Nanobody recognition of a DUF2141 domain-containing protein

The surface covered by this nanobody consists largely of loops bordering a few strands, with aromatic and methionine side chains interspersed among charged ones. It belongs to a DUF2141 domain-containing protein from Alphaproteobacteria.

Target sequence: MFKPALIAALVGLVAQPVNAETLTVHFSKLTPKGTLMVALYKGEEAYKGGKPAAAQQVTVSADTATATFDVEPGQYGLKMFHDVNGNGKMDTNPFGMPVEPFAFSNNAKGRMGPATWADAVFEVKGDTTQDIAF

Starting nanobody: EVQLLESGGGEVQPGGSLRLSCAASGFTVGNSFMSWYRQAPGKQREWVSTINWFGVTYYAESVKGRFTISRDNAKNTLYLQMSSLRAEDTAVYYCAKAAFDNDGGHYYVGAAYWGQGTLVTVKP

Co-folded model of the target and the binder:
Amino acid sequence: MFKPALIAALVGLVAQPVNAETLTVHFSKLTPKGTLMVALYKGEEAYKGGKPAAAQQVTVSADTATATFDVEPGQYGLKMFHDVNGNGKMDTNPFGMPVEPFAFSNNAKGRMGPATWADAVFEVKGDTTQDIAF
Amino acid sequence: EVQLLESGGGEVQPGGSLRLSCAASGFTVGNSFMSWYRQAPGKQREWVSTINWFGVTYYAESVKGRFTISRDNAKNTLYLQMSSLRAEDTAVYYCAKAAFDNDGGHYYVGAAYWGQGTLVTVKP
Repeated sequence: MFKPALIAALVGLVAQPVNAETLTVHFSKLTPKGTLMVALYKGEEAYKGGKPAAAQQVTVSADTATATFDVEPGQYGLKMFHDVNGNGKMDTNPFGMPVEPFAFSNNAKGRMGPATWADAVFEVKGDTTQDIAF
Repeated sequence: EVQLLESGGGEVQPGGSLRLSCAASGFTVGNSFMSWYRQAPGKQREWVSTINWFGVTYYAESVKGRFTISRDNAKNTLYLQMSSLRAEDTAVYYCAKAAFDNDGGHYYVGAAYWGQGTLVTVKP
């Protein structure tokens, strides 16, 4: 006597990604310690104040590192931060003010705030790379 | 429009506790660097604590172990739980949204927007 098995397989869980592209992010000019925190945002609204589509922490042991994401095709932005001390301790300048190494997709620069969507946006279409120098 | 509204200040005995709140609008607290600063009478404003958009927290040495910064992203609110309060903690406390300047690959996490402040008085 067999169990109907269930095809629960029907999992209909068609919530699976329909298309998955590989985004590879290459980091350079890293201080070789600590943790790199990488957040990937899909679309302008998410980038400006929404939730990331994916995030990773990368242990940094060399002056380069790599993160990969499997994501749907679309427009994206990256916000990144290097926690050099590894325990959430922020470096300070000689005046005691906090400083942090940040980076954004396209090596975009922010002034008075994070880099703008217009400067940080990139498309994922097929296998895509971002080369980010800290 | 960015707005920051602090509350929760008041008078407290030495060794006491207070929780400060900062209601934010016009931006998302959880996707920003948020800070607390304070200014004691006759002193310059000084940095107290920061929480970054990854949830990592930082503290000035003078408050480490006594103060805890946190946030509630659903309420878009920043908090500062203060305990073991001392007379030198008497100050106006300000909620701040950070600014960044990434010239040369280094970023300063300073304040771009300030609230009006809430007074904390620790009685002698």

All structures and outcomes here are computed predictions, and binding has not been measured. Numbering is sequential along each chain rather than by an antibody scheme. Each round edits the best design so far, and its edits are discarded unless stated otherwise.

1. The edits are p.Trp53Phe and p.Phe54Ile in CDR2, with p.Asn102Phe and p.Tyr108Thr in CDR3. Binder Trp53 rests against target Lys79, Phe102, Phe104 and Pro114, and binder Phe54 against target Met37, Val38, Ala39 and Phe81; the other two make only glancing contact. Predicted binding is far stronger, and all four edits carry forward. In a shifted pose, binder Phe53 keeps the tryptophan's partners and Ile54 moves toward target Lys79 and Phe102. Binder Phe102 meets target Phe102 and Phe104 and forms a backbone hydrogen bond with target Gly110. This aromatic cluster plausibly helps, although no edit is isolated.

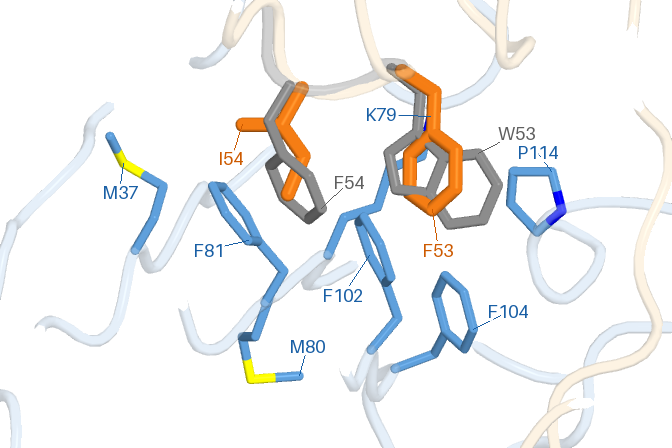
Edits p.Phe54Ile and p.Trp53Phe near target Lys79, Phe81 and Phe102, with the old binder laid onto the new pose, old side chains gray, new ones orange and target residues blue. In every panel, a dashed line is a polar contact in that particular model; a bond that most other predictions lack is treated as absent in the text.

2. Within CDR3 come p.Phe100Met, p.Phe102Thr and p.Gly105Trp. Binder Phe100 touches target Asn93, Met97 and Val99, binder Phe102 occupies the aromatic cluster, and binder Gly105 shares a backbone hydrogen bond with target Phe102. The variant is predicted to bind far worse and cannot be placed reliably. Removing two rings and crowding a backbone contact could both contribute.

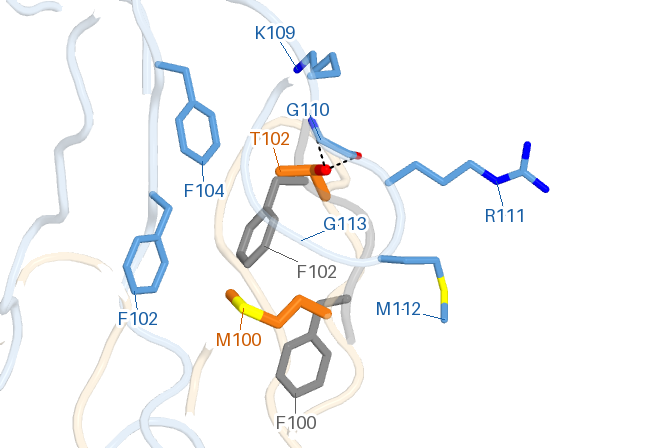
Edits p.Phe100Met and p.Phe102Thr with target Phe102, Phe104 and Met112.

3. This round combines p.Gly30Ser, p.Val56Ile and p.Gly105Arg. The old residues respectively graze target Gly49, lean on target Phe81 and bond to target Phe102. Predicted binding is much weaker. With no dependable pose to inspect, the loss of glycine flexibility is only a possible cause.

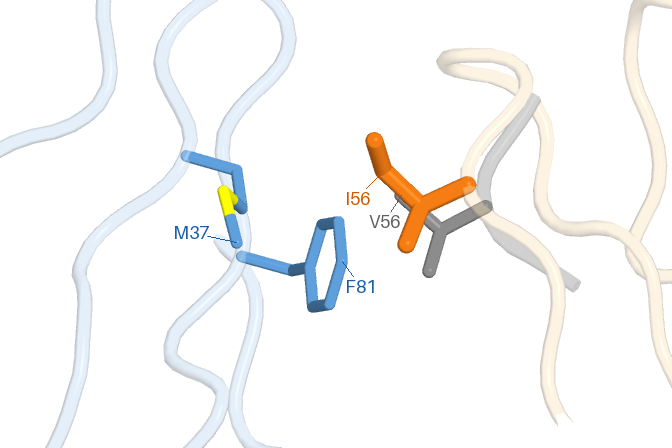
Edit p.Val56Ile beside target Met37 and Phe81.

4. Edits p.Thr50Arg, p.Val56Leu, p.Phe102Trp and p.Tyr113Gln replace residues touching, in order, target Pro98, Phe81, the aromatic cluster and, faintly, Met112. The nanobody is predicted to bind far worse. Its placement is uncertain, but arginine and tryptophan may be too large for these sites.

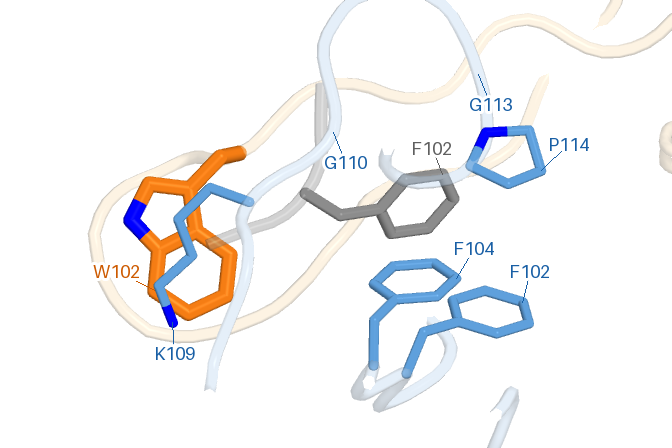
Edit p.Phe102Trp with target Phe102, Phe104 and Gly110.

5. Next are p.Phe33Thr, p.Val56Gln and p.Phe100Tyr, at residues contacting target Phe102, Phe81 and the Met97 loop, respectively. The result is far weaker predicted binding. Binder Thr33 has no stable partner, Gln56 lies against target Met37 and Phe81, and binder Tyr100 relocates to target Phe102, Gly113 and Pro114. Adding polar groups probably suits these nonpolar surfaces poorly.

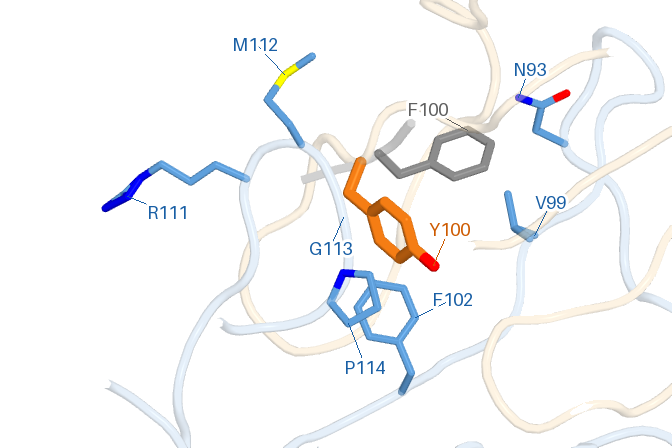
Edit p.Phe100Tyr among target Val99, Phe102 and Pro114.

6. The set is p.Asn31Phe, p.Phe102Trp, p.Asp103Lys and p.Gly104Leu. Binder Asn31 hydrogen-bonds to target Lys79, binder Phe102 sits in the cluster, binder Asp103 forms a salt bridge with target Lys109, and binder Gly104 skims the target's C-terminus. Predicted binding is far weaker, and no trustworthy pose emerges. A phenylalanine side chain cannot replace the hydrogen bond, and lysine would likely repel target Lys109.

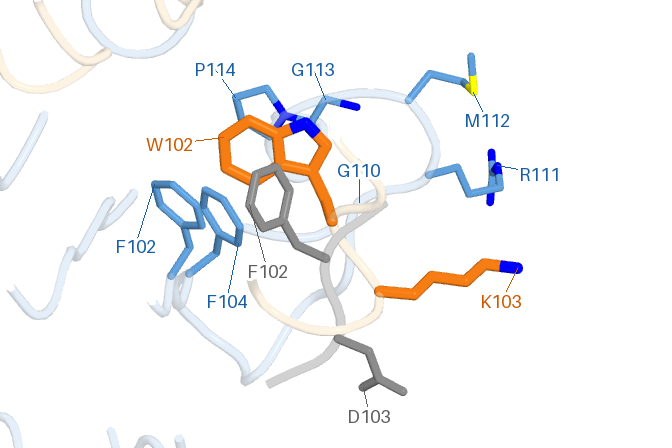
Edits p.Phe102Trp and p.Asp103Lys near target Phe104, Gly110 and Arg111.

7. Edits p.Ala98Phe, p.Ala99Asp, p.Asp101Leu and p.Tyr113Val alter residues at target Met97, Met112, Arg111 and, marginally, Met112 again. Binder Asp101 also hydrogen-bonds to the target Met112 backbone. This design is predicted to bind worse. The first three replacements keep their packing partners, but that hydrogen bond disappears, which may explain part of the decline.

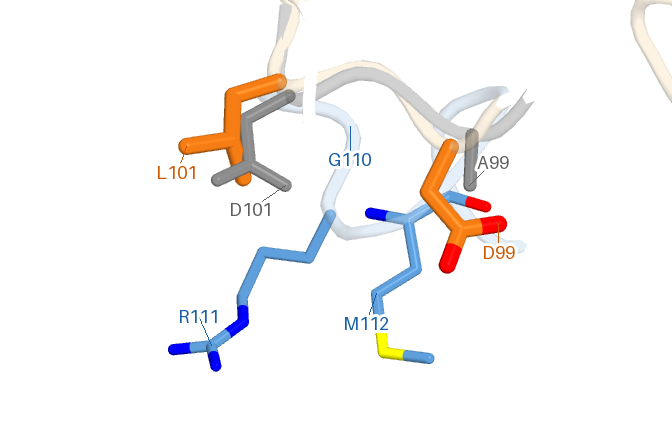
Edits p.Asp101Leu and p.Ala99Asp beside target Arg111 and Met112.

8. This round makes p.Phe100Val, p.Tyr107Ser and p.Ala111Gly. Both old rings touch target Val99, while the alanine brushes target Met112. Predicted binding is stronger, and the edits are kept. Binder Val100 gives up the ring's packing but retains backbone hydrogen bonds with target Met112 and Gly113. Binder Ser107 adds a bond to the target Glu100 backbone, and binder Gly111 grazes target Phe95. Backbone pairing thus seems more important than bulk at binder position 100.

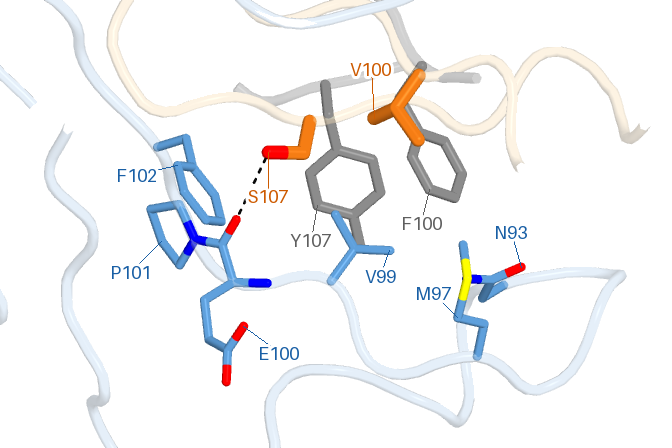
Edits p.Phe100Val and p.Tyr107Ser with target Met97, Val99 and Glu100.

9. The edits are p.Ile54Tyr, p.Ala99Thr and p.Gly105Arg. The isoleucine nestles among target Ala39, Lys79, Met80, Phe81 and Phe102, the alanine touches target Met112, and the glycine now lies loosely near target Pro101. The variant is predicted to bind much worse. Yet binder Thr99 keeps its partner, and binder Tyr54 and Arg105 gain hydrogen bonds, including ones to the backbones of target Met37 and Lys29, respectively. The contacts do not readily explain the loss.

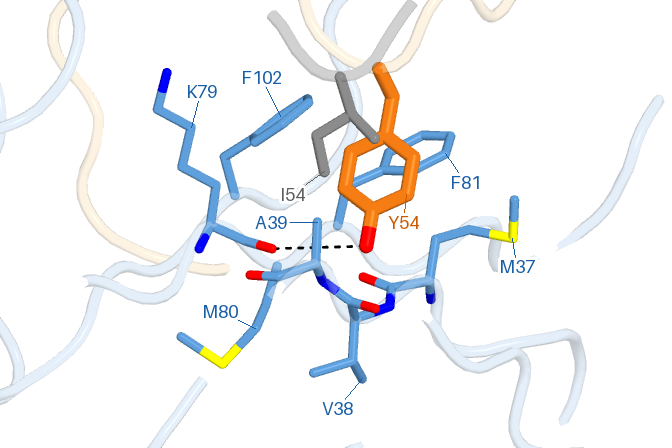
Edit p.Ile54Tyr among target Met37, Val38, Lys79 and Phe81.

10. Here p.Thr28Lys and p.Asp101Asn accompany p.Gly105Arg. The threonine skims target Lys48 and Gly49, the aspartate bonds to target Met112, and the glycine brushes target Pro101. Predicted binding is weaker. Binder Asn101 preserves the bond, and Arg105 settles against target Pro101. Each edit makes the binder more positive, which may be unfavorable near the target's lysines and Arg111.

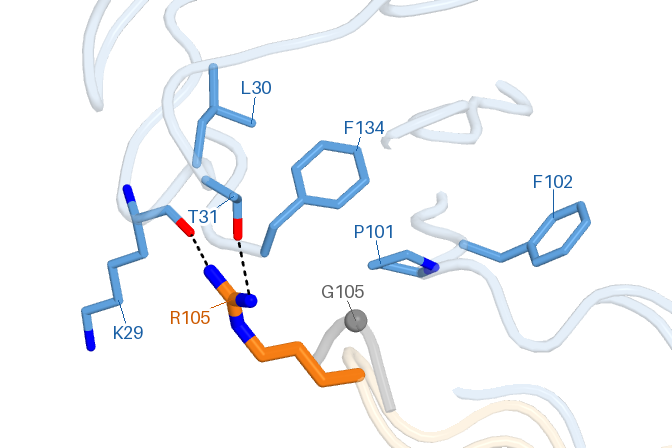
Edit p.Gly105Arg near target Lys29, Thr31 and Pro101.

11. Edits p.Phe33Ile, p.Ile54Val and p.Gly105Ile change a ring on target Val99 and Phe102, the isoleucine by target Phe81, and the glycine near target Phe134. The combination is predicted to bind worse. Binder Ile33 only grazes target Met97, binder Val54 retains just target Phe81, and binder Ile105 reaches target Phe134. Valine may be too short to fill its site.

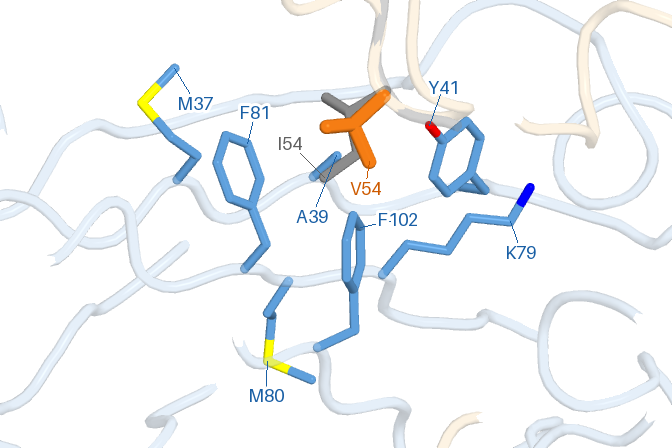
Edit p.Ile54Val with target Ala39, Lys79 and Phe81.

12. This set comprises p.Gly30Ala, p.Tyr58His and p.Asp101Glu. The glycine lies near target Gly49, the tyrosine covers target Pro98 and hydrogen-bonds to target Glu100, and the aspartate bonds to target Met112. Predicted binding is far weaker. Binder Ala30 and Glu101 touch target Gly49 and Arg111, but binder His58 scarcely reaches its neighbors. Losing both hydrogen bonds is a likely cause.

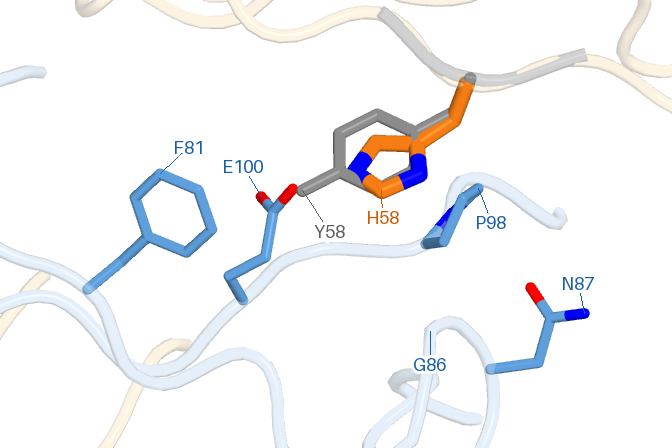
Edit p.Tyr58His beside target Pro98 and Glu100.

13. With p.Asn31Gln, p.Gly104Leu and p.Ala112Tyr, the affected contacts are the hydrogen bond to target Lys79, a light touch on target Ala133 and Phe134, and packing against target Phe95. The design is predicted to bind far worse, and its pose is unresolved. All three residues grow, so crowding is possible.

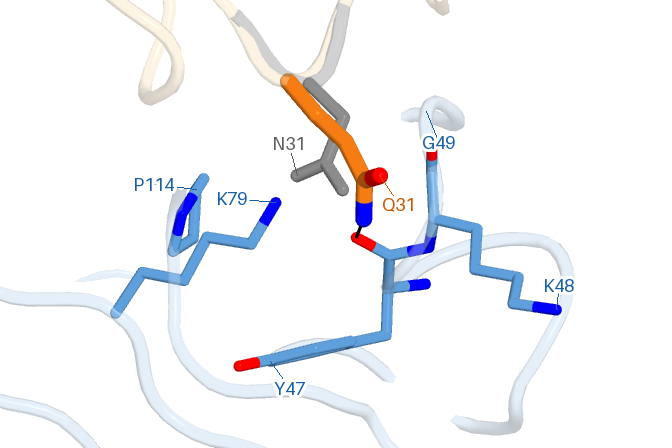
Edit p.Asn31Gln near target Lys48, Lys79 and Pro114.

14. The round introduces p.Phe53Ile, p.Ile54Glu and p.Val100Phe. The first two old residues both touch target Phe102, while the valine pairs with the backbone of target Met112 and Gly113. Much weaker predicted binding follows. No reliable structure shows why, but burying glutamate beside the target's aromatic rings is probably costly.

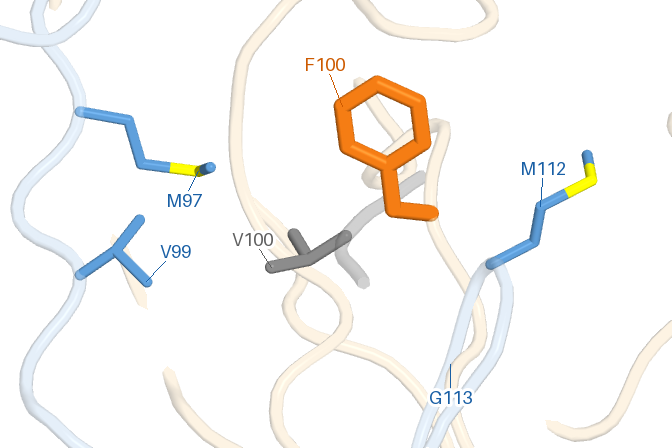
Edit p.Val100Phe, laid onto the earlier pose, with target Met97, Val99 and Met112.

15. The edits are p.Phe33Ile, p.Val109Leu and p.Ala112Ile. The ring touches target Val99 and Phe102, the valine target Asn93, Phe95 and Val99, and the alanine target Phe95. This variant is predicted to bind better and becomes the best design so far. Binder Ile112 spans target Phe95 and Met97, binder Leu109 keeps target Asn93 and Phe95, and binder Ile33 makes little contact. Fuller coverage of this hydrophobic loop may account for the gain. Since p.Phe33Ile also appears in round 11, its own effect is unclear.

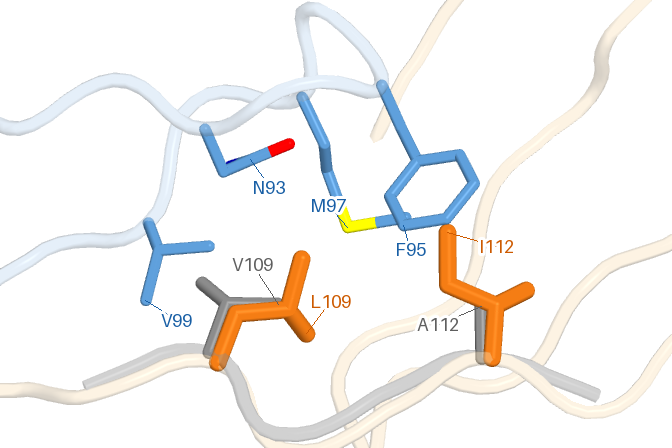
Edits p.Val109Leu and p.Ala112Ile against target Asn93, Phe95 and Met97.

16. Edits p.Phe53Tyr, p.Ile54Met, p.Phe102Thr and p.Gly104Tyr replace three residues packed around target Phe102 and a glycine that brushes it. Predicted binding is far weaker, with no credible placement. As in round 2, threonine presumably cannot stand in for the ring in the aromatic cluster, although the other edits may share responsibility.

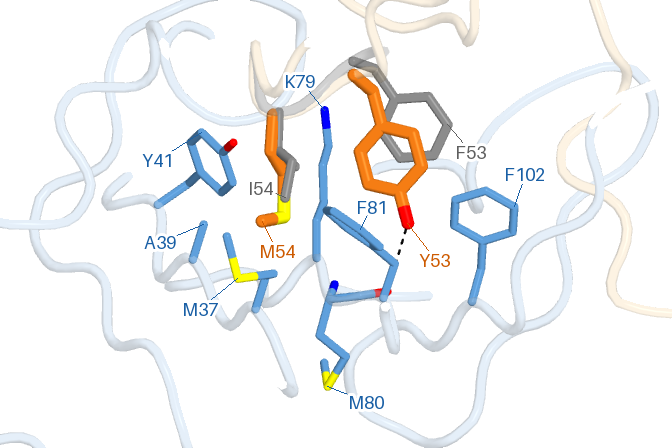
Edits p.Ile54Met and p.Phe53Tyr among target Lys79, Phe81 and Phe102.

17. Next come p.Asn52Lys, p.Thr57Leu, p.Ser107Ile and p.Ile112Val. The asparagine hydrogen-bonds to target Glu100, which the serine now only skims; the threonine pairs with the backbone of target Ala5, and the isoleucine covers target Phe95 and Met97. The nanobody is predicted to bind much worse, and its position is doubtful. Despite the neighboring glutamate, lysine may not fit where asparagine does.

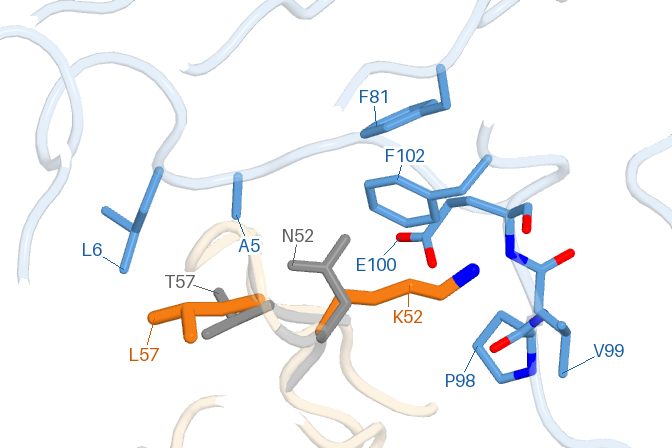
Edits p.Asn52Lys and p.Thr57Leu, laid onto the earlier pose, near target Ala5 and Glu100.

18. This round joins p.Asn52Trp, p.Phe102Tyr and p.His106Leu. The old residues respectively bond to target Glu100, fill the aromatic cluster and graze target Pro101 and Phe102. Predicted binding is far weaker. Binder Tyr102 keeps the same partners, Leu106 has no lasting contact, and Trp52 packs more widely but loses the hydrogen bond. Binder Trp47 and Ile54 also lose contacts, suggesting that the new tryptophan displaces them.

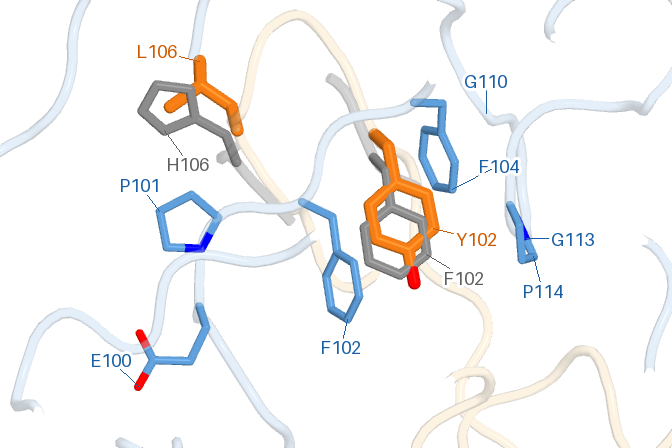
Edits p.Phe102Tyr and p.His106Leu with target Pro101, Phe102 and Phe104.

The best design overall comes from round 15 and carries the edits of rounds 1, 8 and 15. It is predicted to bind far better than the starting nanobody, with a confidently modelled interface.

Final nanobody: EVQLLESGGGEVQPGGSLRLSCAASGFTVGNSIMSWYRQAPGKQREWVSTINFIGVTYYAESVKGRFTISRDNAKNTLYLQMSSLRAEDTAVYYCAKAAVDFDGGHSTLGGIYWGQGTLVTVKP

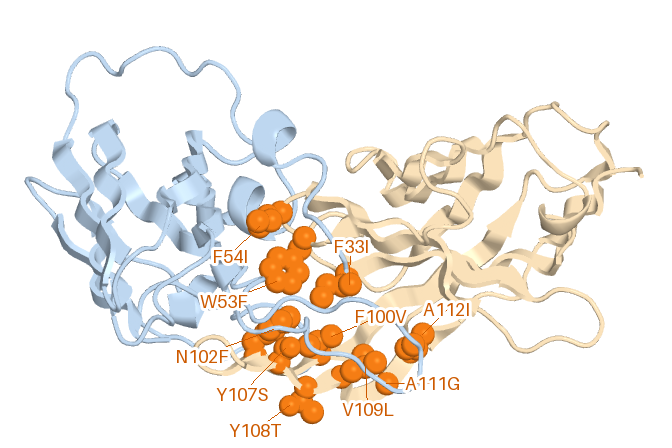
The final complex, with the target pale blue, the binder pale orange and side chains that differ from the start as orange spheres.

Because the edits come in groups, preferences at single positions remain inferences. The predictions favor a closely fitted hydrophobic center, with binder Phe53, Ile54 and Phe102 around target Phe102 and binder Val56 on target Phe81. They also favor aliphatic side chains, binder Leu109 and Ile112, over the loop bearing target Phe95 and Met97.

Around these patches, they favor polar groups of matching reach: binder Asn31 for target Lys79, binder Asn52 and Tyr58 for target Glu100, binder Asp101 for the target Met112 backbone, and binder Asp103 for target Lys109. Compact residues suit the adjoining stretches of CDR3, namely Val100, Gly104, Gly105 and Ser107, with Val100 and Gly105 bonding through their backbones.

The predictions discourage enlarging those two glycines, adding positive charge to CDR3, putting polar side chains at binder position 54 or bulky ones at 52, and replacing binder Phe102. Additional contacts alone do not ensure stronger predicted binding.